User: The target is bis(5'-nucleosyl)-tetraphosphatase [asymmetrical] from Pancrustacea: MAGCEVVKAAGFVIFRRQPALEYLLMQASYGIHHWTPPKGHVEQGEDLLQTAYRETEEEAGLSKNDLLLTNYSETINYEVNSKPKAVTYYLAELSDGASIKLSNEHQDYKWANLEDACKLVNFPEMQKVLRNCDTFLLSKK

The starting binder is a nanobody: QVQLQESGGGLVQPGGSLRLSCAASGTLISKAGMGWYRQAPGKERELVASIHISGNTNYAESVEGRFTISRDNVKNTLYLQMNSLKPEDTAMYYCRDMFTFSWGQGTQVTVSS

Where do they meet?

Model: The nanobody's CDR2 lies against target Asn65 and the stretch from Leu68 to Asn71, while CDR3 reaches target Asp47 and the helical residues Gln50, Tyr53 and Lys64. Numbering is sequential along each chain, with no antibody scheme. All structures and binding effects here come from computation, not measurement.

User: Binder Met98 grazes target Leu49 and Lys64, and Phe101 rests on target Gln50, Tyr53 and Lys64. What's the binding outcome of tyrosine in place of Met98 with glycine in place of Phe101?

Model: A large predicted reduction. The variant has no reliable docked position. Losing the ring at 101 probably empties part of the interface, though this pair cannot separate the swaps.

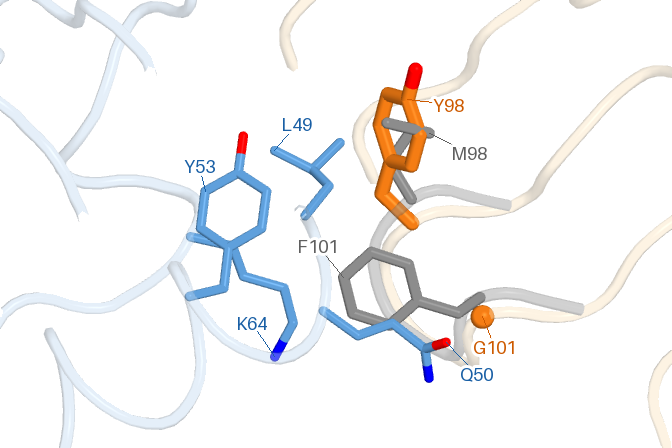
Tyrosine in place of Met98 and glycine in place of Phe101, overlaid on the earlier pose, with old side chains gray, new ones orange and target Leu49, Gln50, Tyr53 and Lys64 blue. These views use one predicted model apiece and draw its polar contacts as dashes; the text goes by what most predictions agree on, which may be fewer bonds.

User: Binder His52 hydrogen-bonds to the backbone of target Asn65 and sits against Asn65 and Leu68. Briefly describe the consequence of methionine in its place.

Model: A steep predicted decline. No convincing complex emerges, plausibly because methionine cannot donate histidine's hydrogen bond.

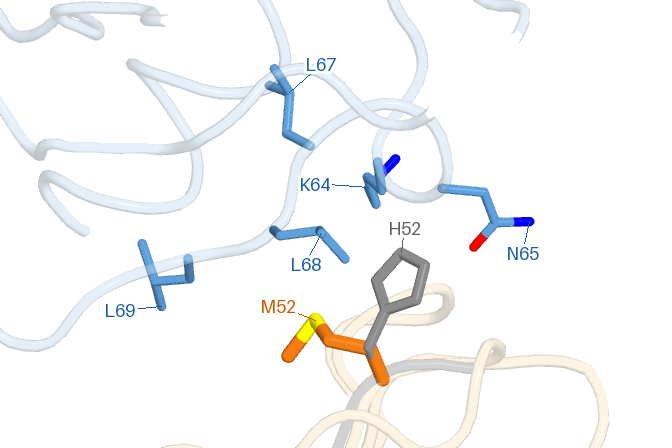
Methionine in place of His52, overlaid on the earlier pose beside target Lys64, Asn65, Leu67, Leu68 and Leu69.

User: Does glutamine in place of binder Phe101, the ring against target Gln50, Tyr53 and Lys64, strengthen binding?

Model: No, predicted binding gets much weaker, and the nanobody's placement becomes uncertain. A flexible, polar amide is probably a poor substitute for a broad aromatic face.

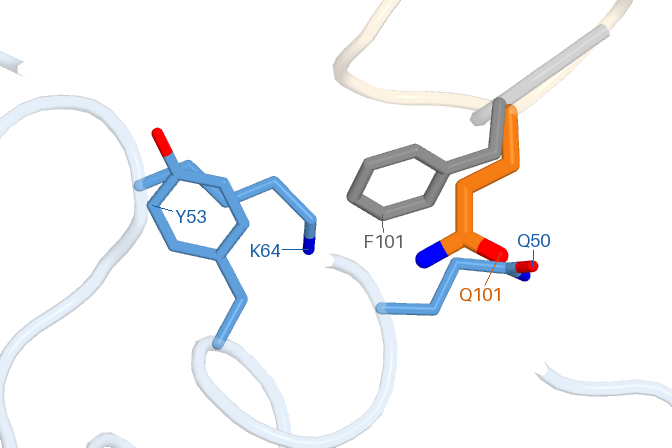
Glutamine in place of Phe101, overlaid on the earlier pose beside target Gln50, Tyr53 and Lys64.

User: Binder Ile53 touches target Asn65, while Asn58 lies along target Leu69, Thr70 and Asn71 and hydrogen-bonds to the Asn71 backbone. What comes of serine in place of Ile53 with histidine in place of Asn58?

Model: A large reduction in modelled binding, with no dependable pose. Serine offers less packing surface, and histidine may not fit where asparagine meets the backbone. Either could be responsible.

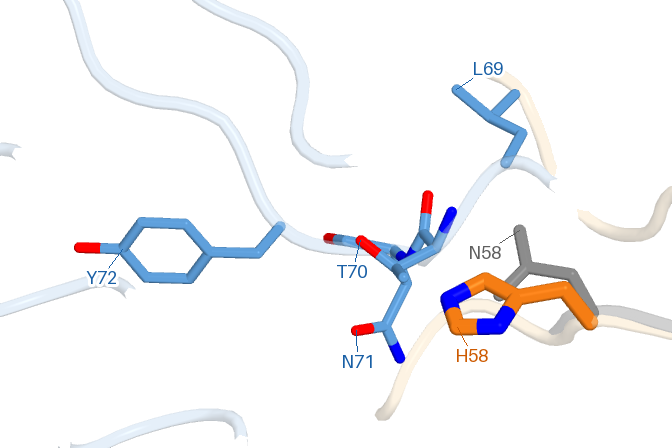
Histidine in place of Asn58, overlaid on the earlier pose beside target Leu69, Thr70, Asn71 and Tyr72.

User: Sum up the effect of serine in place of binder His52, which contacts target Asn65 and Leu68.

Model: A sharp predicted decline, without a settled pose. Serine can donate a hydrogen bond but is probably too short. Together with methionine, it suggests this position needs both reach and polarity.

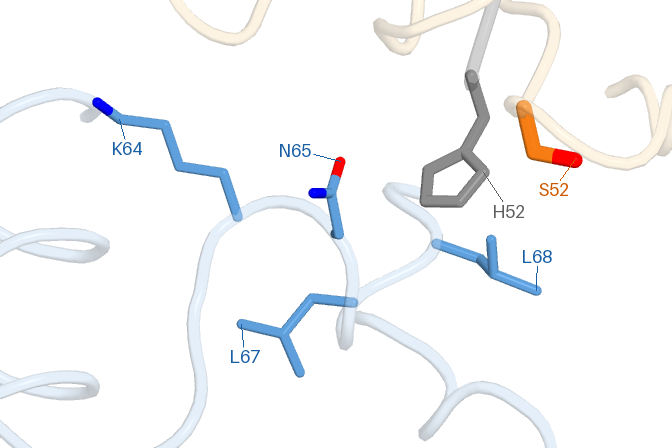
Serine in place of His52, beside target Lys64, Asn65, Leu67 and Leu68.

User: Does glycine in place of binder Phe101, which leans on target Gln50, Tyr53 and Lys64, strengthen binding as a lone swap?

Model: No, binding is expected to be far weaker, and no trustworthy pose appears. Removing the ring is thus damaging even without the swap at 98, likely through lost packing.

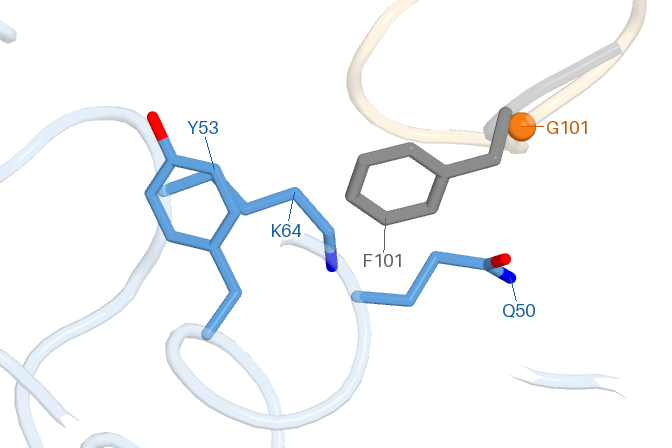
Glycine in place of Phe101, overlaid on the earlier pose beside target Gln50, Tyr53 and Lys64.

User: Binder Phe99 only brushes target Lys64. What's the binding outcome of aspartate in its place?

Model: A predicted improvement, making this the best design so far. Aspartate also just brushes Lys64, so the contacts don't explain the gain. Its negative charge may suit the nearby lysine.

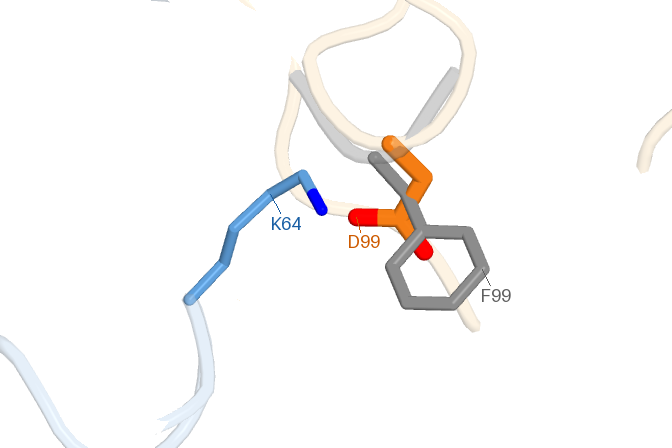
Aspartate in place of Phe99, beside target Lys64.

User: In that design, binder Arg96 forms a salt bridge with target Asp47, and Asp99 skims target Lys64. Briefly, what follows from lysine in place of Arg96 with tyrosine in place of Asp99?

Model: A large computed decline, with no reliable placement. Lysine keeps the charge but may lack arginine's reach, while tyrosine removes the favorable aspartate. Their shares are unclear, and Arg96 and Asp99 stay.

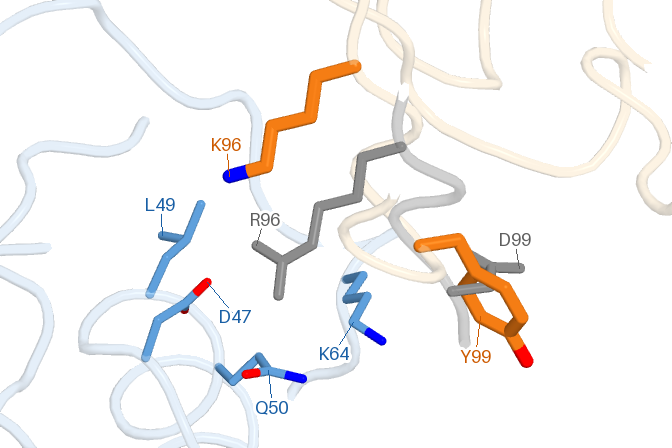
Lysine in place of Arg96 and tyrosine in place of Asp99, beside target Asp47, Leu49, Gln50 and Lys64.

User: Binder Ser54 grazes target Leu68, and the backbone of binder Tyr59 hydrogen-bonds to target Asn71. Does phenylalanine in place of Ser54 with serine in place of Tyr59 strengthen binding?

Model: No, predicted binding gets much weaker. Ser59 keeps the backbone bond and Phe54 lightly touches target Asn65, but binder Asn56 and Asn58 lose their packing on target Leu68 and Leu69, respectively. One or both swaps may shift CDR2.

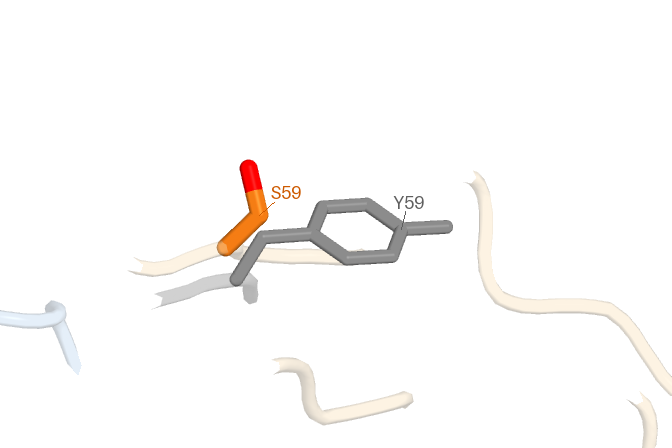
Serine in place of Tyr59, with no target residue near enough to draw.

User: Binder Asn56 rests on target Leu68. What's the outcome of glycine in its place?

Model: A large predicted reduction. Gly56 makes no lasting contact, and binder Asn58 loses its packing on target Leu69. Glycine's flexibility may loosen the neighboring stretch.

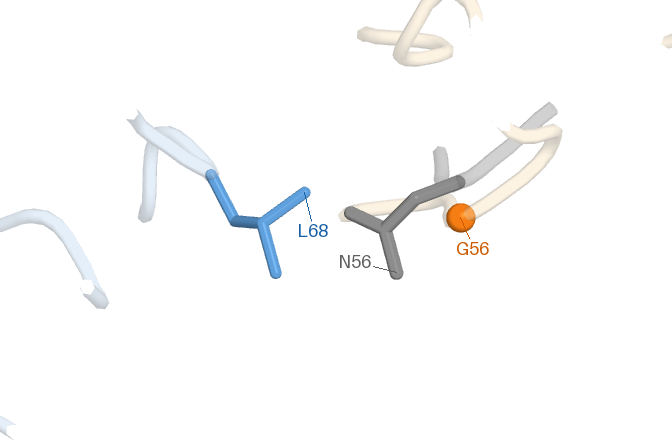
Glycine in place of Asn56, beside target Leu68.

User: Briefly describe the consequence of tryptophan in place of binder Phe101, which covers target Gln50, Tyr53 and Lys64.

Model: Predicted improvement. Trp101 meets the same residues, and binder His52 gains a hydrogen bond to the backbone of target Lys64. The larger ring probably fills this patch better. It joins Asp99 in the best design so far.

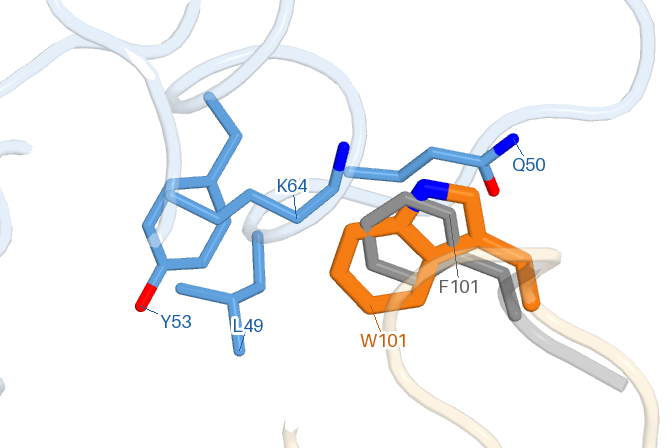
Tryptophan in place of Phe101, beside target Leu49, Gln50, Tyr53 and Lys64.

User: Does aspartate in place of binder Arg96, the salt-bridge partner of target Asp47, strengthen binding?

Model: No, modelled binding gets far weaker, with no credible pose. Reversing the charge likely turns attraction to Asp47 into repulsion.

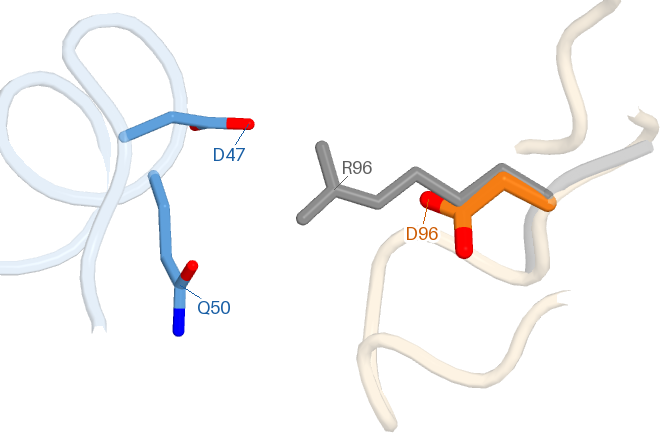
Aspartate in place of Arg96, overlaid on the earlier pose beside target Asp47 and Gln50.

User: Binder Gly33, in CDR1, has no stable target contact, and Tyr59 bonds through its backbone to target Asn71. What's the outcome of asparagine in place of Gly33 with leucine in place of Tyr59?

Model: A predicted improvement, and both swaps carry forward. Asn33 hydrogen-bonds to target Asn65, Leu59 keeps the backbone bond, and binder framework residue Glu64 gains a hydrogen bond to target Asn71. The added bonds may explain the gain, but neither swap can be credited alone.

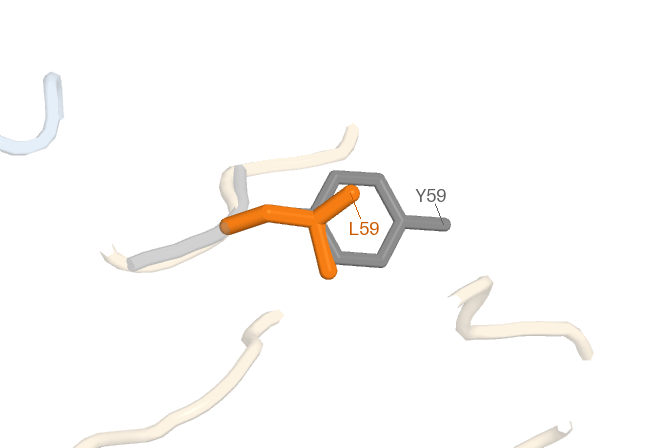
Leucine in place of Tyr59, with no target residue near enough to draw.

User: Binder Leu59 now holds that backbone bond to target Asn71. Sum up the effect of phenylalanine in its place.

Model: No meaningful predicted shift, so leucine stays. The bond persists, presumably because it doesn't involve the side chain.

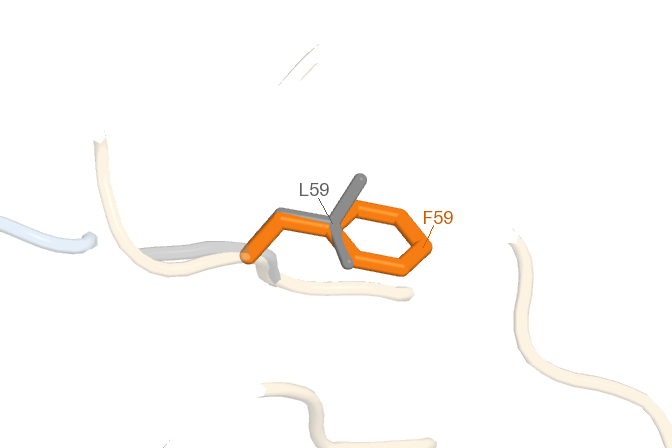
Phenylalanine in place of Leu59, with no target residue near enough to draw.

User: Does tryptophan in place of binder Ile53, which sits against target Asn65, strengthen binding?

Model: No, predicted binding gets weaker. Trp53 keeps that packing and adds hydrogen bonds to Asn65, including its backbone, so the contacts don't account for the loss.

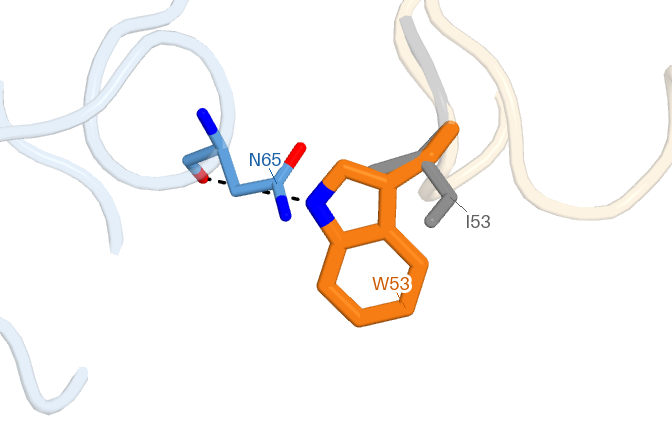
Tryptophan in place of Ile53, beside target Asn65.

User: Which design is best overall?

Model: The one carrying Asn33, Leu59, Asp99 and Trp101: QVQLQESGGGLVQPGGSLRLSCAASGTLISKANMGWYRQAPGKERELVASIHISGNTNLAESVEGRFTISRDNVKNTLYLQMNSLKPEDTAMYYCRDMDTWSWGQGTQVTVSS

It is predicted to bind far better than the start, with a confidently modelled interface.

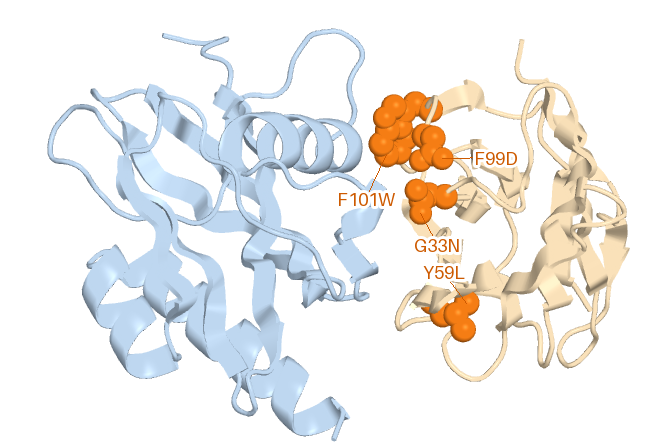
The whole final complex, with the target pale blue, the binder pale orange and side chains that differ from the start as orange spheres.

User: What does this target want from a binder?

Model: In CDR3, the predictions favor a large aromatic at 101 against target Gln50, Tyr53 and Lys64, arginine at 96 pairing with target Asp47, and aspartate over phenylalanine at 99.

In CDR2, they favor polar side chains that reach the target's backbone: His52 at target Lys64, Asn65 and Leu67, and Asn58 at target Thr70 and Asn71. Binder Ile53 and Asn56 supply packing on target Asn65 and Leu68. The favored design also links binder Asn33 to target Asn65, and binder Glu64 to target Asn71 and Lys140, while position 59 accepts leucine or phenylalanine.

They argue against losing the ring at 101, a negative charge at 96, methionine or serine at 52, glycine at 56 and tryptophan at 53.